Q: The target is a DUF4265 domain-containing protein from Archangium: MPDEYVKVLFKLEREDEDYPPVDYERLWARPLEDGLFELDNIPFFVRGISVGDVVAARPGEGEVVFSELVRESGNSTLRVIVFDETHVEKVRRQFQELGCSTELNVSKMLGVDVPPQVDLQAVRTWLMEMQSAGALEFEDACLRHEGLD

The starting design is a 70-residue minibinder: MRRRRLSPEALAEVIEAGRRFRRRLRELGLIEELAREGGARFIFDERGRPVPGEEALPRSVREALRRAAQ

The predicted pose of the binder on its target:
């Protein structure tokens, strides 16, 4: 394991009384220079943050604590619930075919990283089709791609 | 800060999608499961199956390990 990766701690803001159901989220990051870190995990809960973002963070107990977003990567983040967990692998592979990467929390929830060169509208169109078919639900956690309006 | 804010209509759609997403999490009993797991991550093995782990490796490290194992 490379010695240079650290975890950045994000304090989560409640959206509902029961969600997010945890107070903190930790994301792996690569230190760049004093106090700056490049994120290297897909966020499951924190909003407005994507893979590759450069954030400022300050030392805490054994980890660093997020203070502000410094530079946007251009990546977007989506979250997907696959209703039938036996279909999770098929959904993951389709994201791969579209140029995205994924990380799985619990048996059914995917965090999805959408790099800036991927056509986000094509990805969202496919997701809307799957949603209409009753296969999944999705949300937009961080929209960085241009042309979405 | 750049001024690439969503239109009111697009923002409403994003908000509504988030509400539907949380409703579905509740319907599936996943809120409680997510609370127990504490944000744990699963990685995918070479056959595409999720392998449980307390903390996922950084994406870049996972990719490097995969390449080295070939």
């Amino acid at each position: 394991m490379p010695d240079e990766y650290v975890k950045v701690l994000f304090k989560l803001e409640r959206e509902d009384e029961d969600y997010p159901p945890v107070d903190y989220e930790r994301l792996w990051a690569r230190p760049l220079e004093d106090g700056l870190f490049e994120l290297d995990n897909i966020p499951f809960f924190v909003r407005g943050i994507s893979v590759g973002d450069v954030v400022a963070a300050r030392p805490g107990e054994g980890e660093v604590v997020f203070s502000e977003l410094v530079r946007e990567s251009g990546n977007s983040t989506l979250r997907v619930i696959v209703f039938d967990e036996t279909h999770v692998e098929k959904v993951r592979r389709q994201f791969q075919e579209l140029g995205c990467s994924t990380e799985l929390n619990v048996s059914k929830m995917l965090g999805v990283d959408v790099p800036p060169q991927v056509d986000l509208q094509a990805v969202r169109t496919w997701l809307m089709e799957m949603q209409s078919a009753g296969a999944l639900e999705f949300e937009d956690a961080c929209l960085r791609h241009e042309g979405l309006d | 800060m750049r001024r690439r804010r969503l239109s009111p209509e697009a923002l409403a759609e994003v908000i509504e999608a988030g509400r539907r997403f949380r409703r579905r999490l509740r319907e599936l009993g996943l809120i409680e499961e997510l609370a127990r797991e504490g944000g744990a991550r699963f990685i995918f093995d070479e056959r595409g199956r999720p392998v449980p782990g307390e903390e996922a490796l950084p994406r870049s490290v996972r990719e490097a390990l995969r390449r080295a194992a070939q």

Where do they meet?

A: The binder's first helix lays F21 against target R79, V80, I81, M109 and E137 to E139, while its R22 and R26 face the acidic target loop of E15, D16 and D18. Binder L34, in the second helix, touches target F45, V106 and M109. Binder R41 reaches from a loop to target E25 and E103, and the third helix begins at target D40. All structures and outcomes here are computed, with nothing measured in a lab.

Q: Call the best design so far the parent. Would you expect R26K/R41Y to loosen its hold on the target?

A: Yes, the predicted hold loosens, so the parent stays. In the first helix, K26 keeps the salt bridges to target D16 and D18. Binder Y41 hydrogen-bonds to target E25 and touches L27 and F44, but gives up arginine's salt bridges to E25 and E103. Leaving those acids without a positive partner may be the cost.

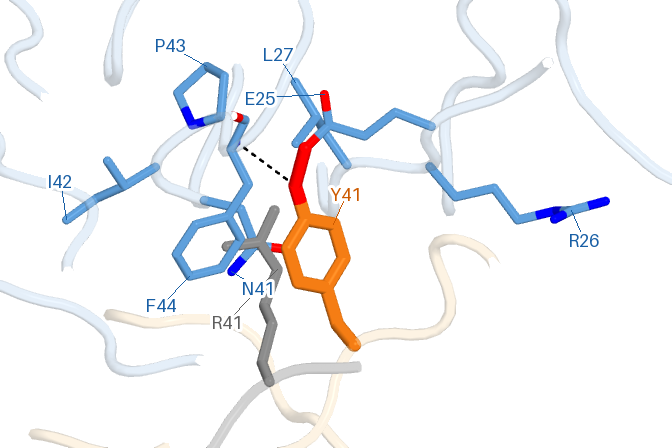
R41Y beside target E25, L27 and F44, with the old side chain gray, the new one orange and target residues blue. Each close-up shows one of several predicted models, with close polar atoms joined by dashes; the text follows the consensus of the predictions, so the two can differ.

Q: Does F21K/R41A do anything to binding at all?

A: Yes, it greatly weakens predicted binding and is dropped. Binder K21 pairs with target E139, but loses much of the ring's packing and sits near the positive target R47 and R79. Binder A41 keeps none of arginine's contacts. Either edit could be responsible.

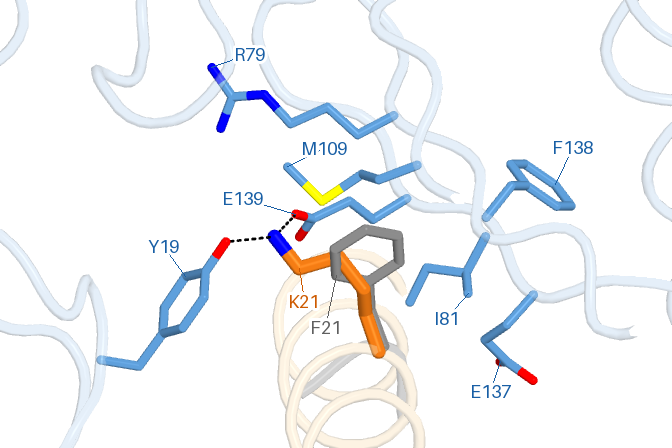
F21K among target Y19, R79, I81 and E139.

Q: Pick the word for binding with E55R/R59K: stronger or weaker?

A: Stronger, as modelled, and this becomes the parent. Binder loop residue E55 only grazes target W28, whereas R55 forms a salt bridge with target E25, bonds to the I42 backbone and lies against F44, partly displacing binder R41. In the third helix, K59 keeps the links to target S101 and D113 and adds packing against I42. Both seem suited to this acidic surface, though their effects aren't separated.

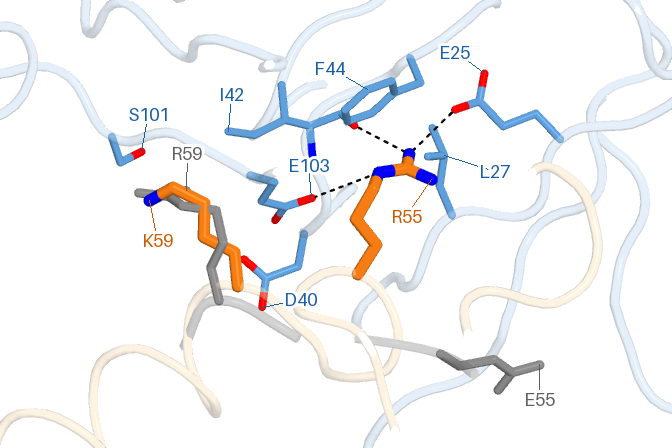
E55R and R59K with target E25, D40, I42, F44 and S101.

Q: Would you classify R20Y/F21H as affinity-enhancing, affinity-reducing or neutral?

A: Strongly affinity-reducing in the prediction, so the parent stands. In the parent, R20 pairs with target E137 and F21 covers the strands around target I81. The variant can't be placed reliably, so there are no new contacts to read. Losing the charge, the hydrophobic ring or both may unseat the first helix.

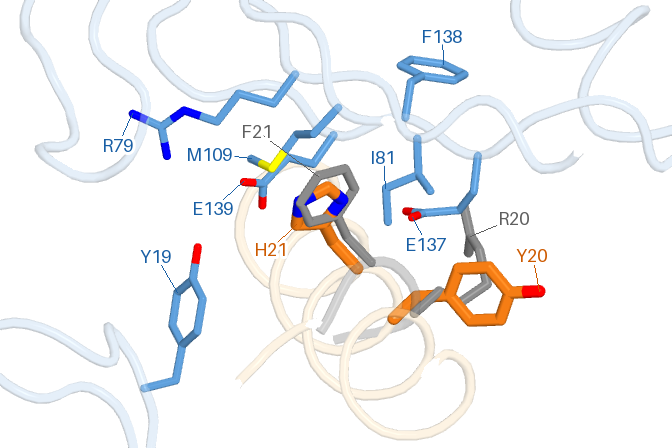
R20Y and F21H near target R79, I81 and E137.

Q: Consider R4I/L25V/L34E. Does it raise, lower or preserve binding?

A: It lowers predicted binding and isn't kept. Binder I4 still touches target E146, and V25 still meets target Y19 and I81. Binder E34 gains a hydrogen bond to target N105 but loses leucine's contact with V106 and M109. A charge on that nonpolar patch is the likeliest problem.

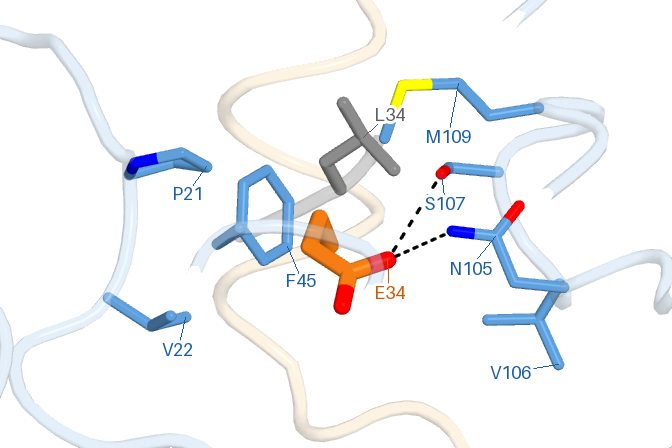
L34E beside target F45, N105, V106 and M109.

Q: I'm deciding whether to order R55N/V61W. Does it bind better or worse than the parent?

A: Neither; it's predicted to be about the same, and the parent stays. Binder N55 keeps touching target F44 but loses the E25 salt bridge. In the third helix, W61 rests against target Y5 as valine does. The contacts don't explain why the lost bridge goes unpunished.

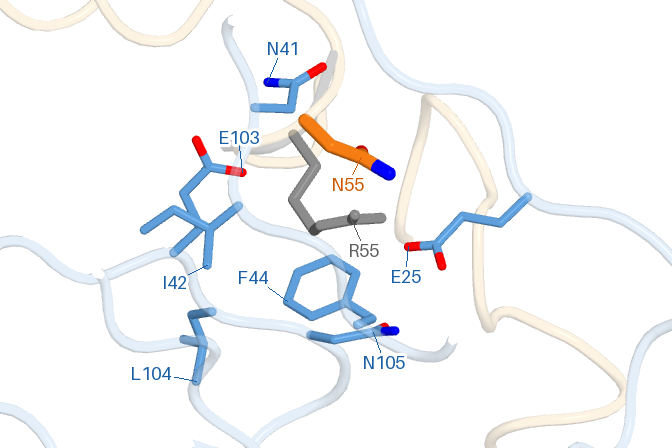
R55N near target E25, I42 and F44.

Q: Would you expect R4N/R24K/L28I to loosen the hold?

A: No, the modelled hold is about unchanged, and the edits aren't adopted. Binder N4 lets go of target E146, and I28 leaves target F83. Also in the first helix, K24 keeps arginine's contact with target F83 and E137 and adds I81. These positions seem fairly tolerant.

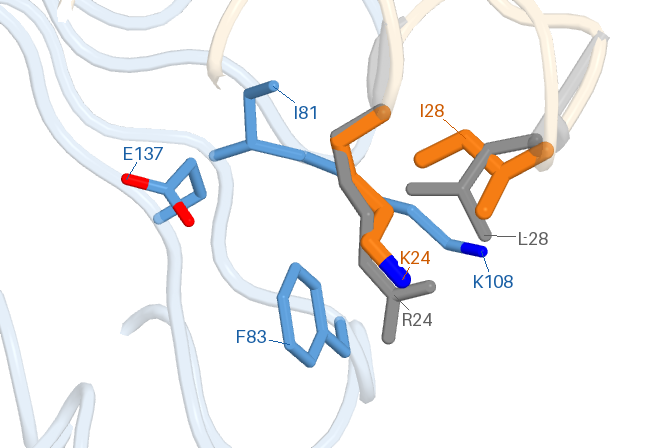
R24K and L28I with target I81, F83, K108 and E137.

Q: Does R55E/R62Y do anything to binding?

A: Not really; it's computed to be neutral, so the parent remains. Binder E55 switches from target E25 to a salt bridge with K7, and third-helix Y62 loses arginine's bridge to target E103. Binder R41 returns to target E25, which may offset the losses in this parent.

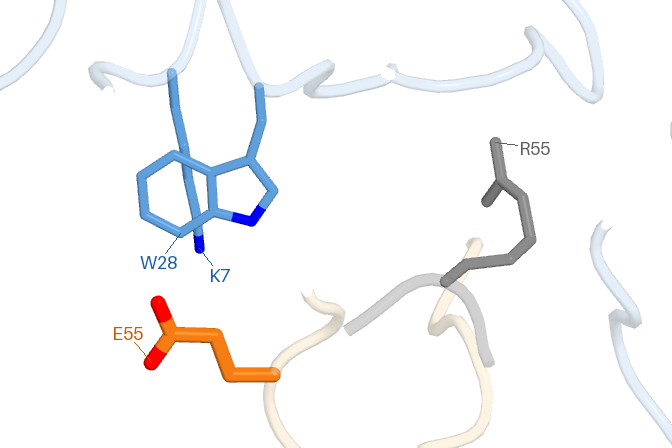
R55E beside target K7 and W28, with the old binder laid onto the new pose.

Q: Is binding with E13A/G38Y/R41Y stronger or weaker?

A: Stronger in the prediction, making this the new parent. Binder position 13 has no lasting contact either way. In the loop, Y38 reaches target V22, E25, F44 and F45 where glycine offers nothing, and hydrogen-bonds to E25 and the R26 backbone. Binder Y41 replaces a now idle arginine and bonds to target K7. R41Y may be affordable this time because binder R55 supplies the charge beside target E25.

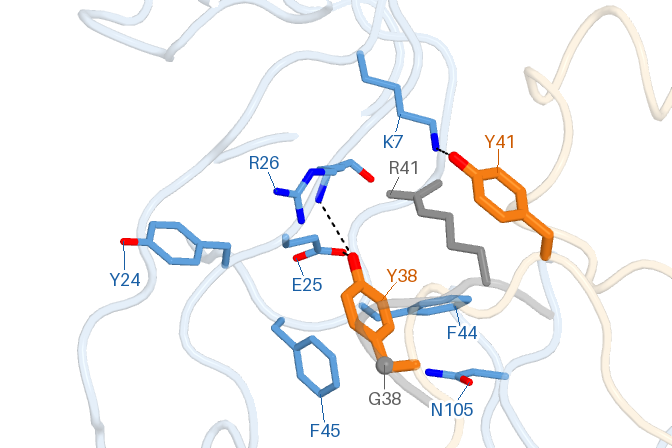
G38Y and R41Y among target K7, E25, R26, F44 and F45.

Q: How would you classify the effect of R3N/A56W/P58D on affinity?

A: Affinity-reducing, by prediction, so it's set aside. Binder position 3 has little contact to lose. In the loop before the third helix, W56 loses the backbone hydrogen bond to target W28, and D58 loses proline's fit against target Y5, W28 and D40. The binder shifts, perhaps partly because target D40 repels the aspartate.

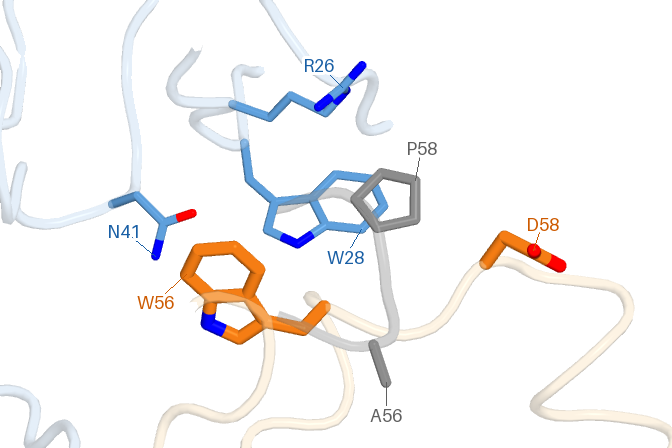
A56W and P58D near target R26, W28 and N41, with the old binder laid onto the new pose.

Q: Consider R55K/K59R. Does it raise, lower or preserve binding?

A: It lowers modelled binding, and the parent stays. Binder K55 keeps the salt bridge to target E25 but not the one R55 also makes to E103. Binder R59 pairs with target D40, abandoning lysine's links to S101 and D113. Charge is conserved, so side-chain shape probably matters.

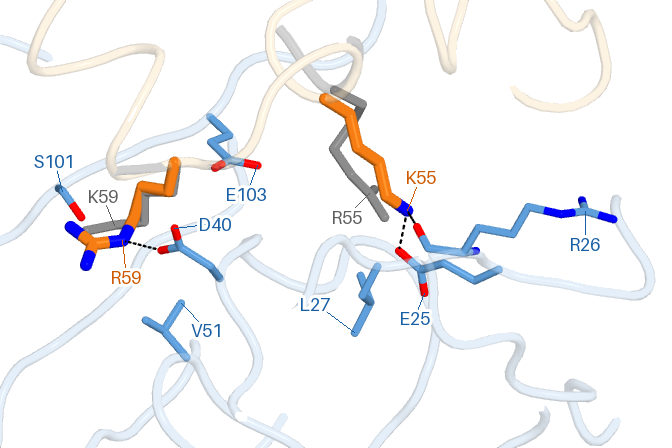
R55K and K59R with target E25, D40, S101 and E103.

Q: If I order L34M/G53I, should it bind better or worse than the parent?

A: Better; predicted binding improves, and both edits carry forward. Binder M34 keeps target F45, N105 and V106 and trades M109 for P21, so a flexible nonpolar chain may suit the patch. Binder I53, in a loop, has no lasting target contact but might alter the loop's shape. Meanwhile binder Y38 loses much of its packing, so the contacts explain the gain poorly.

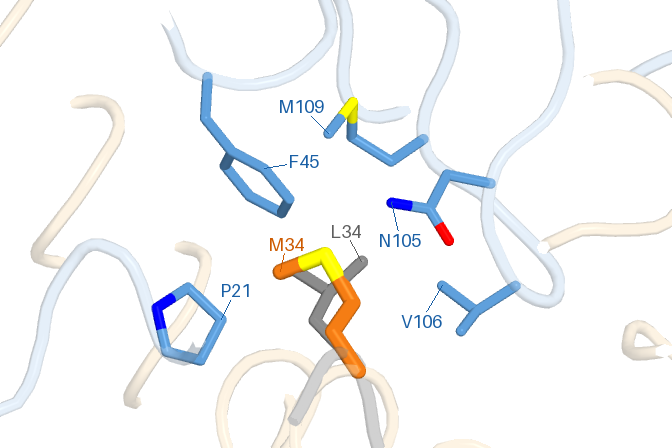
L34M among target P21, F45, N105, V106 and M109.

Q: Would you expect Y41R/R55E/R62Y to loosen the hold?

A: Yes, the predicted hold loosens sharply, and the parent stands. Binder R41 leaves tyrosine's place on target L104, V106 and S107 and takes over the bridges to E25 and E103, while binder E55 and Y62 lose their footing. R55E/R62Y is neutral in the earlier parent, but here an arginine at 41 evidently can't cover everything lost.

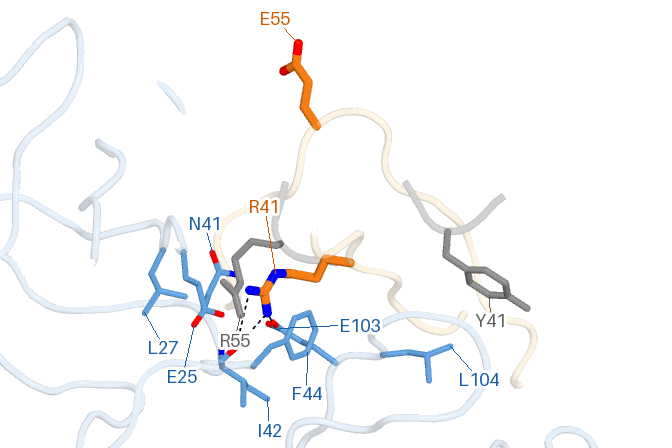
R55E and Y41R near target E25, F44 and E103, with the old binder laid onto the new pose.

Q: Does A17D/M34E affect binding at all?

A: Yes, it weakens computed binding greatly and is discarded. Binder E34 loses methionine's whole patch. The binder shifts, with first-helix D17 bonding to target S107 and K108, whereas alanine sits near F138 and E139. This again suggests glutamate is unwelcome at 34, though D17 may share the blame.

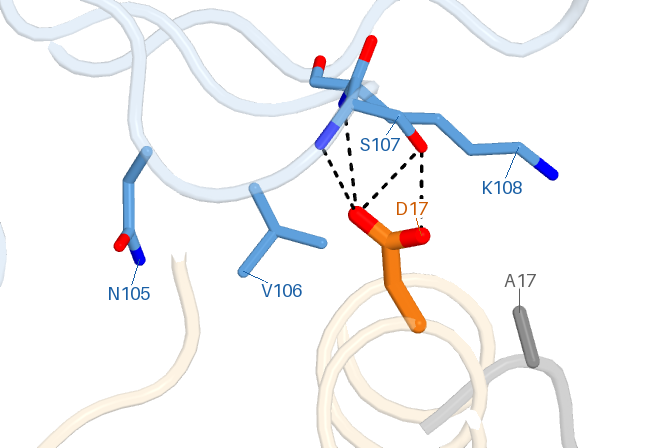
A17D beside target V106, S107 and K108, with the old binder laid onto the new pose.

Q: Stronger or weaker for E54K/R62M/R66T?

A: Much weaker, as predicted, so none is kept. Binder loop residue E54 pairs with target R92 and bonds to the L104 backbone; K54 does neither, plausibly repelled by R92. Binder M62 still touches target E103 but can't form arginine's salt bridge. Binder position 66 has no lasting contact either way.

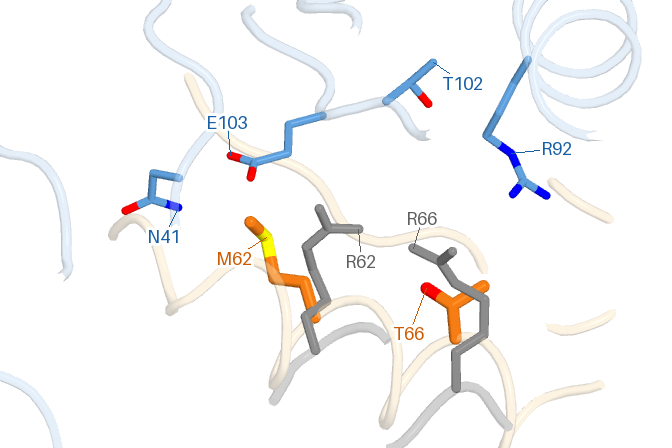
R62M and R66T with target R92, T102 and E103.

Q: Is M34W/E46Y/E63H affinity-enhancing, affinity-reducing or neutral?

A: Markedly affinity-reducing in the model, so the parent remains. Binder W34 keeps methionine's partners and adds target Y19 and M109. Binder Y46 loses a loop salt bridge to target K7, and position 63 only brushes target S101 either way. Excess bulk or the lost bridge might matter; touching more residues is no guarantee.

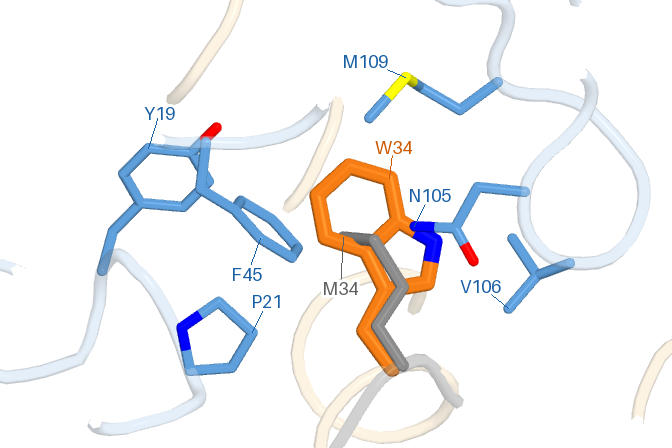
M34W among target Y19, P21, F45, V106 and M109.

Q: Consider F21V/R22Y/L25F. Is binding raised, lowered or preserved?

A: Predicted binding is lowered greatly, and the variant is dropped. Binder F21's packing around target I81, R22's bridges to target E15 and D16, and L25's contact with target Y19 and I81 all vanish. No replacement finds a stable partner and the binder shifts, suggesting this helix face is an anchor.

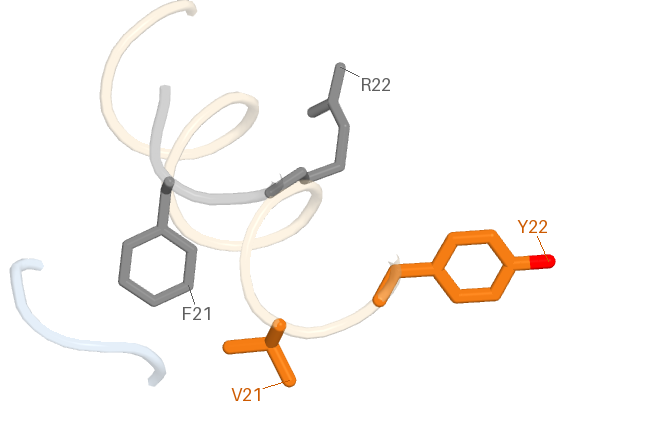
F21V and R22Y, with the old binder laid onto the new pose and no target residue close enough to draw.

Q: I'm weighing an order for P52G/K59R. Better or worse than the parent?

A: Far worse in predicted binding, so the parent stays. In the binder's second strand, G52 loses proline's contact with target F44 and may loosen the backbone. Binder R59 again pairs with target D40 at the expense of S101 and D113.

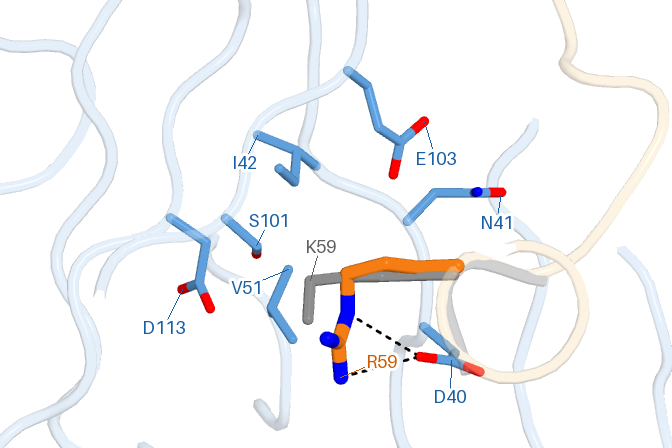
K59R beside target D40, V51, S101 and D113.

Q: Would you expect V14R/F42W to loosen the hold?

A: Yes, the modelled hold loosens, and neither edit is kept. First-helix R14 turns valine's contact with target D140 into a salt bridge. First-strand W42 trades packing against target V106 for a hydrogen bond to the N105 backbone. The new polar links may not repay the lost nonpolar contact, and binder E46 also loses its bridge to target K7.

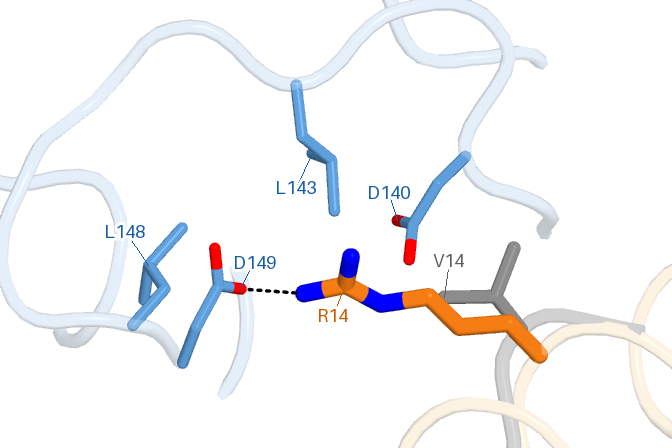
V14R near target D140, L143, L148 and D149.

Q: Which design is best overall?

A: The one carrying E13A/L34M/G38Y/R41Y/G53I/E55R/R59K, which has a confidently modelled interface and is predicted to bind far better than the start: MRRRRLSPEALAAVIEAGRRFRRRLRELGLIEEMAREYGAYFIFDERGRPVPIERALPKSVREALRRAAQ

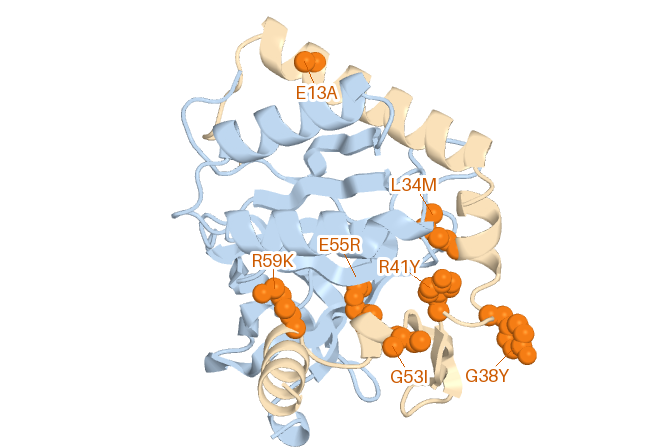
The final complex, with the target pale blue, the binder pale orange and side chains that differ from the start as orange spheres.

Q: What does this target want from a binder?

A: The predictions favor nonpolar anchors flanked by matched charges, though grouped edits make each preference an inference. On the first helix, that means F21 and L25 over target I81, with positive residues at 22 and 26 facing the target's acidic loop. Binder position 34 suits a medium nonpolar chain such as methionine against target F45 and V106, with binder Y41 and F42 also covering V106.

Further along, they favor binder P52 against target F44, E54 by target R92, R55 between target E25 and E103, P58 against target W28, K59 reaching target S101 and D113, and R62 beside target E103. They disfavor variants that replace binder F21, put glutamate or tryptophan at 34, remove those prolines, reverse the charge at 54, or return K59 to arginine.